Biochemist: The target is the DNA sulfur modification protein DndE from Salinibacter ruber.

Target sequence: MNFRRMRFTEDISKKLGLLKGRTGITPNILCRIGFCMSVETPSIPDPNEFAERGDREIDRPVLLGTYDPLFVAMIKERCKRDELNATGDELYEHFRAHVHRGVALLYKRVKDLPDMKHLMPDPERVPETADE

Starting minibinder sequence: MTRREAFERGLELAKKYGDEEIKNKLVDAAGLLRGAIKVLSGSEIDLEELKEKYSEEVVELLREILKELEEFEEKFRKERQ

Structural biologist: All structures and binding outcomes here are computed, and none has been measured.

Biochemist: The first trial is R4G, in the binder's helix 1. How would you characterise the outcome?

Structural biologist: Predicted binding improves. The arginine hydrogen-bonds to the backbone of target M120 and rests against D122, whereas glycine makes a backbone hydrogen bond with target P123. Binder T2 and R3 also gain hydrogen bonds to the target's P123 and R125 backbones. Removing the long side chain probably lets the two main chains pair up. R4G enters the baseline.

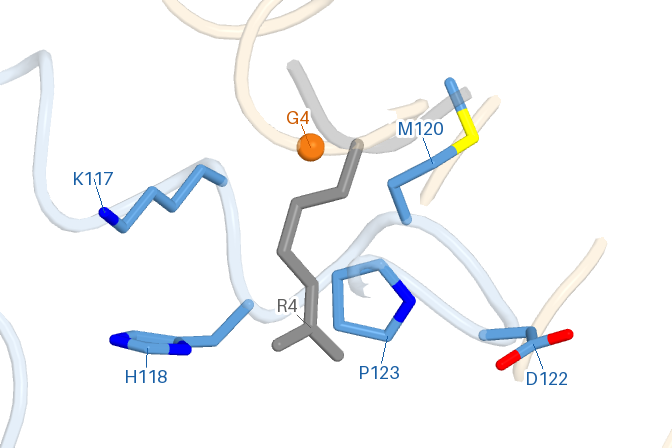
R4G near target M120, D122 and P123, with the old side chain gray, the new one orange and target residues blue. Dashes in these pictures mark polar contacts in a single prediction; the discussion ignores those that don't recur across predictions.

Biochemist: Does binding rise with K23D in helix 2 and L61F in helix 4?

Structural biologist: No, it is predicted to fall sharply, and the variant cannot be placed reliably on the target. In the baseline, K23 touches target L113, and L61 lies against target Y67 and P69. A carboxylate beside leucine or a bulky ring in a snug site could each be responsible. Both changes are dropped.

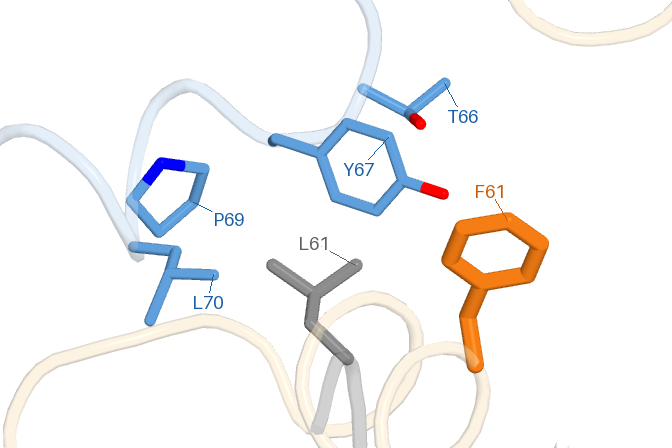
L61F, laid onto the earlier design's pose, with target T66, Y67, P69 and L70.

Biochemist: Could D28I with K38H, both in helix 2, weaken the interaction?

Structural biologist: Yes, the prediction is weaker, so neither stays. Isoleucine keeps the contact with target I29 and reaches Y67, but gives up the aspartate's salt bridge to R32. Histidine preserves the lysine's contacts with target E40 and R81, adding a hydrogen bond to the E40 backbone. Binder T2 and R3 also lose backbone bonds to the target, so the cause is hard to isolate.

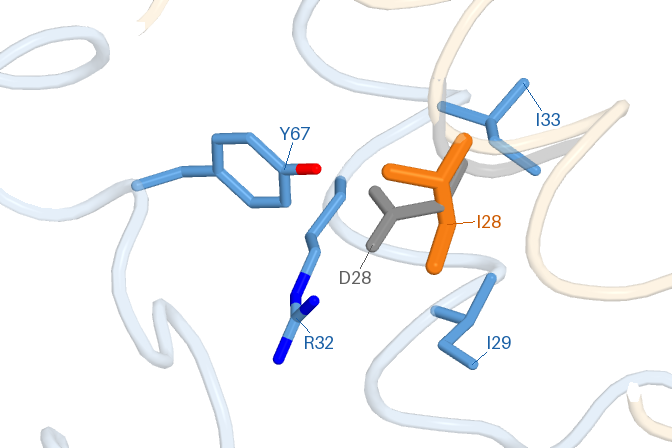
D28I with target I29, R32, I33 and Y67.

Biochemist: How does R34Q with K53D stack up against the baseline?

Structural biologist: Behind it in predicted binding. In helix 2, R34 forms a salt bridge with target E40 and hydrogen-bonds to the H118 backbone; glutamine offers E40 a neutral hydrogen bond and loses the H118 link. In helix 3, aspartate forfeits the K53 salt bridge to target E77. These acidic residues plausibly prefer positive partners, and the baseline keeps both.

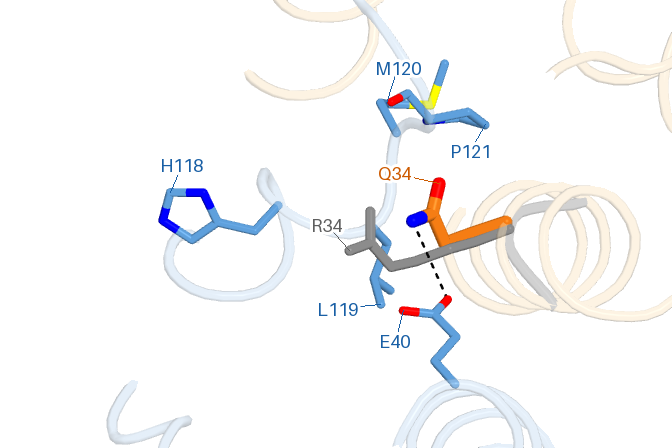
R34Q with target E40, H118, L119 and P121.

Biochemist: What is the outcome of K15V in helix 1 with E68R in helix 4?

Structural biologist: Predicted binding is essentially unchanged. Valine touches target L113, as lysine does, and adds P114. Arginine hydrogen-bonds to target Y67, which glutamate only grazes. Lost contacts at binder T2 and R3 may offset those gains. Neither change is adopted.

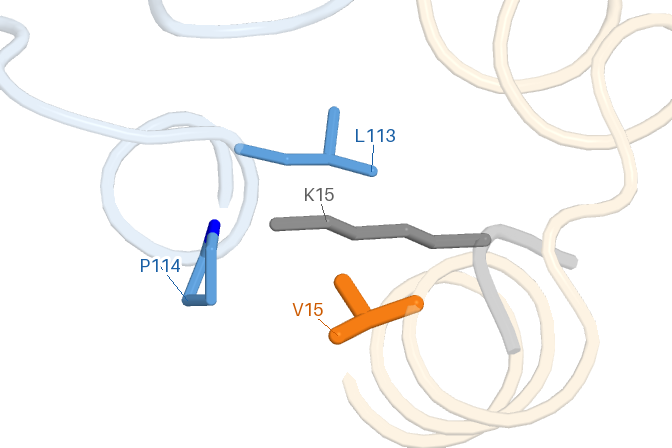
K15V with target L113 and P114.

Biochemist: Does binding go up with A30Y and V39W in helix 2?

Structural biologist: No, it drops steeply in the prediction, with no dependable bound arrangement. Binder A30 sits just within reach of target L119, M120 and P121, while binder V39 nestles against the target's V39, M74 and E77. I suspect at least one site lacks room for a large ring. The small residues stay.

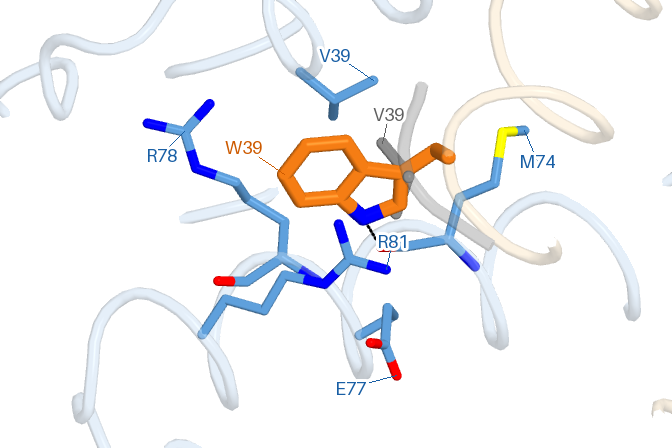
Binder V39W with target V39, M74, E77 and R81.

Biochemist: Might E20K, also in helix 2, weaken the interaction?

Structural biologist: Yes, it likely does, and it is set aside. Glutamate only brushes target G24, and lysine only brushes T26, so the local contacts explain little. A later model pairs binder E20 with target K20, hinting that reversing the charge is unfavorable.

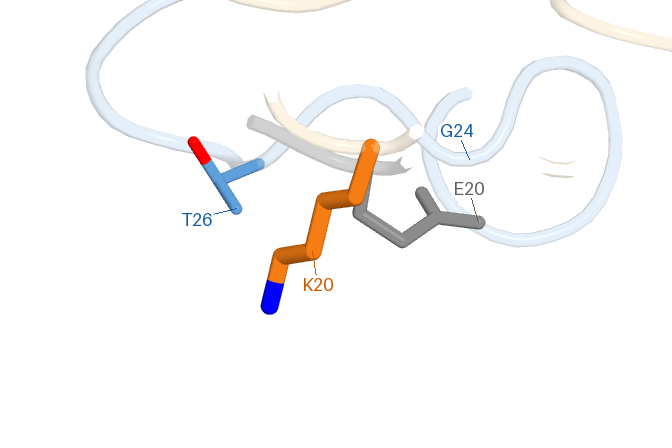
E20K with target G24 and T26.

Biochemist: Where does I22T with L33A stand against the baseline?

Structural biologist: Ahead of it in the prediction. Both are in helix 2. Position 22 has no stable target contact either way, and alanine at 33 still touches target P121. Elsewhere, binder L69 gains contact with P121, and binder L40 with target E77. A smaller residue at 33 may let the target's loop settle closer, but neither change can be credited alone. Both join R4G in the baseline.

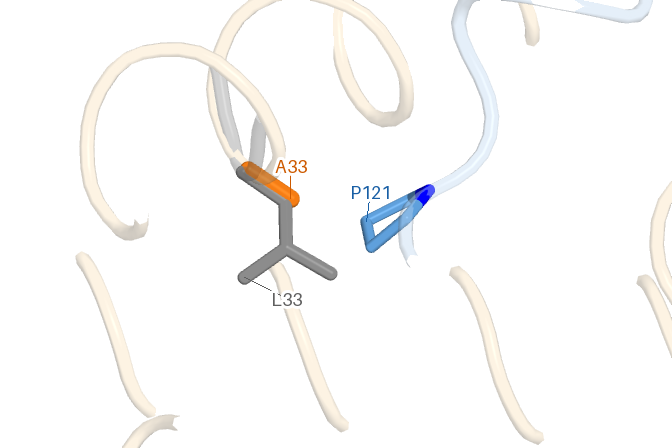
L33A with target P121.

Biochemist: How would you describe the effect of T2N, near the binder's N-terminus, with D28M?

Structural biologist: Computed binding stays about the same, so the baseline holds. Asparagine still touches target E124 but loses the threonine's hydrogen bond to the P123 backbone. Methionine gives up the salt bridge to target R32, yet still lies along R32 and I29 and reaches Y67. That bridge therefore looks dispensable, perhaps when packing replaces it.

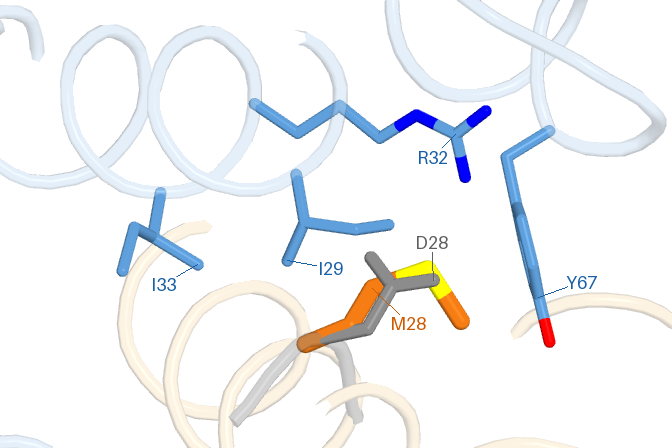
D28M with target I29, R32 and Y67.

Biochemist: Do K23L and A29T, in helix 2, raise binding?

Structural biologist: Yes, it is predicted to rise. Leucine meets the same target residues as lysine, G24, I25 and L113, while position 29 makes no lasting contact before or after. This largely nonpolar patch plausibly prefers an uncharged, greasy side chain, which also fits the K23D result, though A29T may contribute. Both changes carry forward.

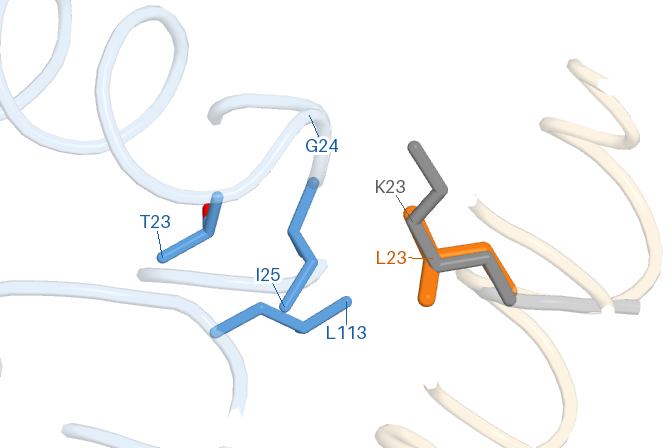
K23L with target G24, I25 and L113.

Biochemist: Could V27I in helix 2, together with K53M, weaken things?

Structural biologist: Yes, weaker binding is expected, and both are discarded. Isoleucine keeps the valine's contacts with target I25, I29 and I33 and adds M116 and L119. Methionine loses the salt bridge to target E77, as aspartate did earlier. That shared loss makes position 53 a suspect, although the larger residue at 27 could also crowd its site.

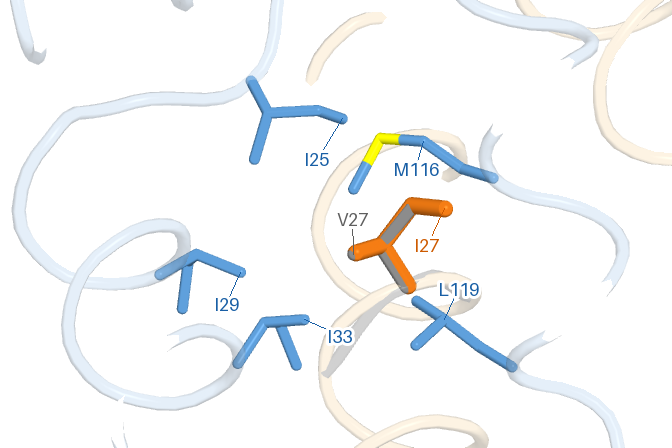
V27I with target I25, I29, I33, M116 and L119.

Biochemist: How does R3K, in helix 1, compare with the baseline?

Structural biologist: It falls behind in predicted binding, despite keeping the charge. R3 lies against target M120, P123 and R125 and hydrogen-bonds to the backbones of P121, P123 and R125. Lysine hardly reaches M120, and binder T2 and G4 lose their bonds to P123 too. Arginine's broad guanidinium group seems to anchor the whole segment, so it stays.

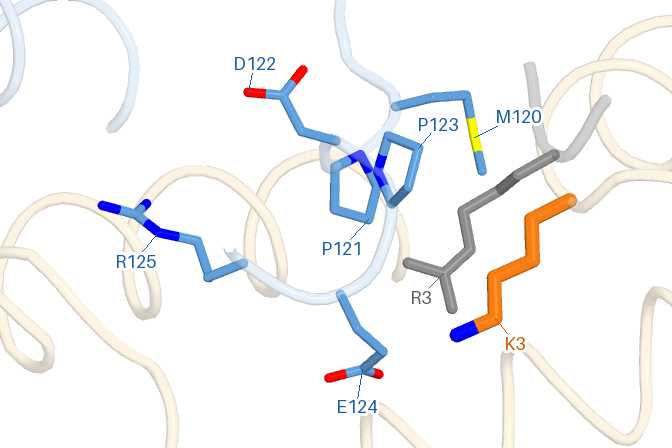
R3K with target M120, P121, P123 and R125.

Biochemist: What happens to binding with N24F in helix 2 and L61Y?

Structural biologist: It is badly impaired in the prediction. N24 hydrogen-bonds to both the side chain and backbone of target T26; phenylalanine packs there but can make neither bond. Tyrosine at 61 keeps target Y67 and P69 and adds a hydrogen bond to the T66 backbone. Losing the asparagine's bonds is a plausible cause, but the ring at 61 may cost something too. Neither is kept.

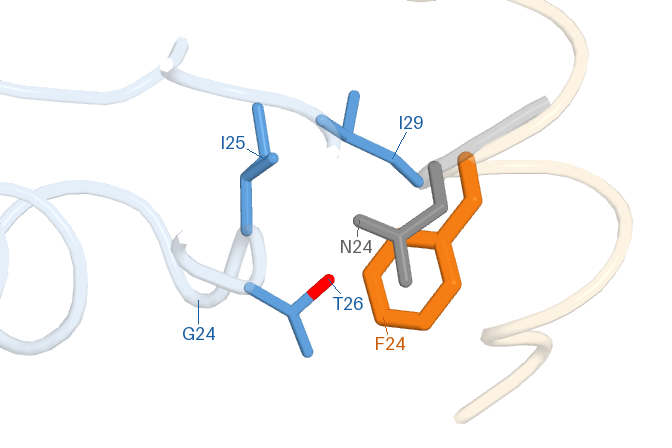
N24F with target I25, T26 and I29.

Biochemist: Is there a rise in binding with M1E at the N-terminus and L40F in helix 2?

Structural biologist: No, the prediction stays flat, and the baseline stands. Methionine only skims target V126 and P127, and glutamate makes no consistent contact. Phenylalanine retains the leucine's contacts with target A73, M74 and E77 and adds L70, while binder T2 and R3 lose some contacts. Position 40 appears to have room for a ring.

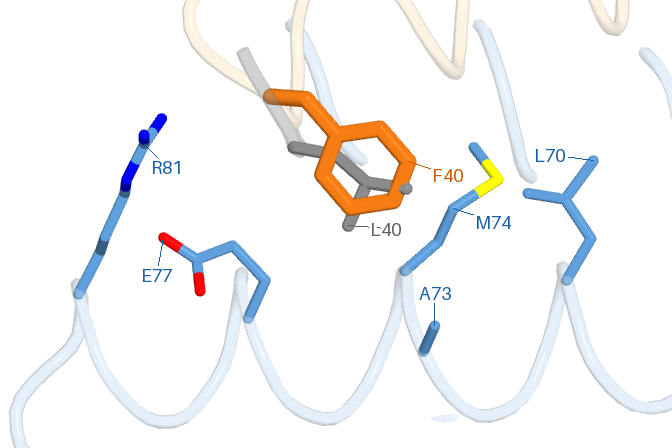
L40F with target L70, A73, M74 and E77.

Biochemist: Could R34Y with L61V weaken the interaction?

Structural biologist: Yes, it likely weakens it greatly, so both are left out. Tyrosine, like glutamine earlier, swaps the salt bridge to target E40 for a neutral hydrogen bond. Valine keeps target Y67 but trades P69 for L70. Every replacement tried at 34 or 61 accompanies a predicted loss, suggesting that arginine and leucine suit these sites, though none is tested alone.

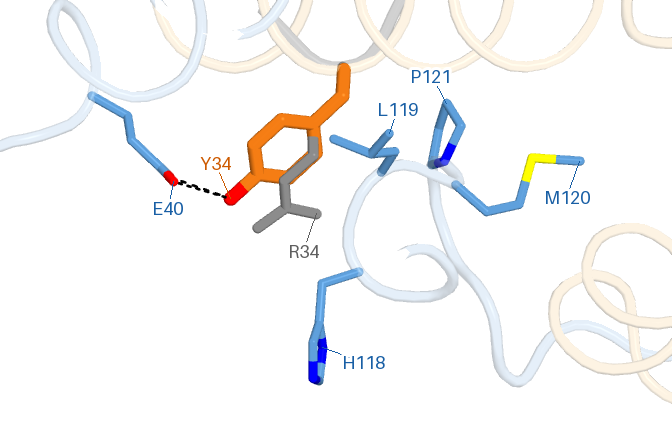
R34Y with target E40, H118 and L119.

Biochemist: How does E57I, in helix 4, stack up?

Structural biologist: Behind the baseline in predicted binding, so glutamate stays. Both side chains touch target P69, and the only loss is between binder R77 and target P127. The contacts do not really explain this result.

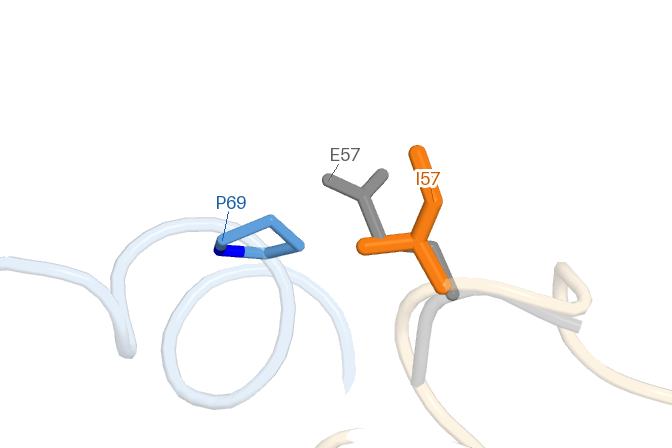
E57I with target P69.

Biochemist: Which design is best overall?

Structural biologist: The one carrying R4G, I22T, K23L, A29T and L33A. Its predicted binding is far better than the starting design's, and its interface is modelled with confidence.

Its sequence is: MTRGEAFERGLELAKKYGDEETLNKLVDTAGLARGAIKVLSGSEIDLEELKEKYSEEVVELLREILKELEEFEEKFRKERQ

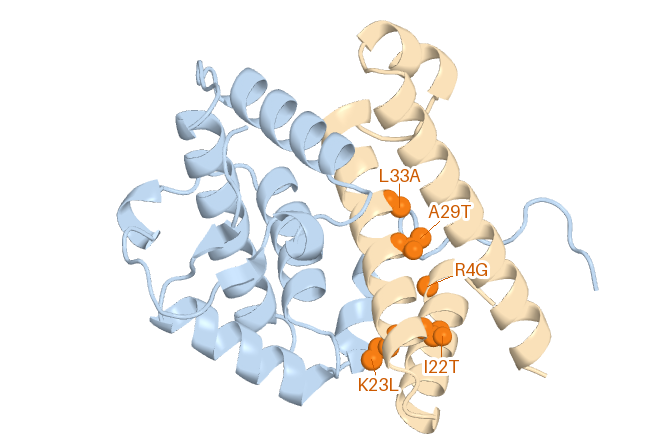
The whole final complex, with the target pale blue, the binder pale orange and side chains that differ from the start as orange spheres.

Biochemist: What does this target want from a binder?

Structural biologist: The predictions favor arginine at binder position 3 and glycine at 4, pairing with the target's loop from P121 to R125. Along helix 2 they favor leucine at 23 against target I25 and L113, asparagine at 24 for T26, and compact residues at 27, 30, 33 and 39. Binder L61 suits target Y67 and P69, while binder F7, L32 and I65 supply further nonpolar packing, untested here. Positive residues at 34 and 53 are favored opposite target E40 and E77, as is glutamate at 20 and 57. Binder positions 15, 28, 40 and 68 look more forgiving.

The predictions argue against lysine at 3 or 20, isoleucine at 57, aspartate at 23, removing the positive charges at 34 and 53, and rings at 24, 30, 39 or 61. Only the first three of those substitutions are tested singly, so the other warnings are less certain. Extra contacts alone do not ensure better predicted binding.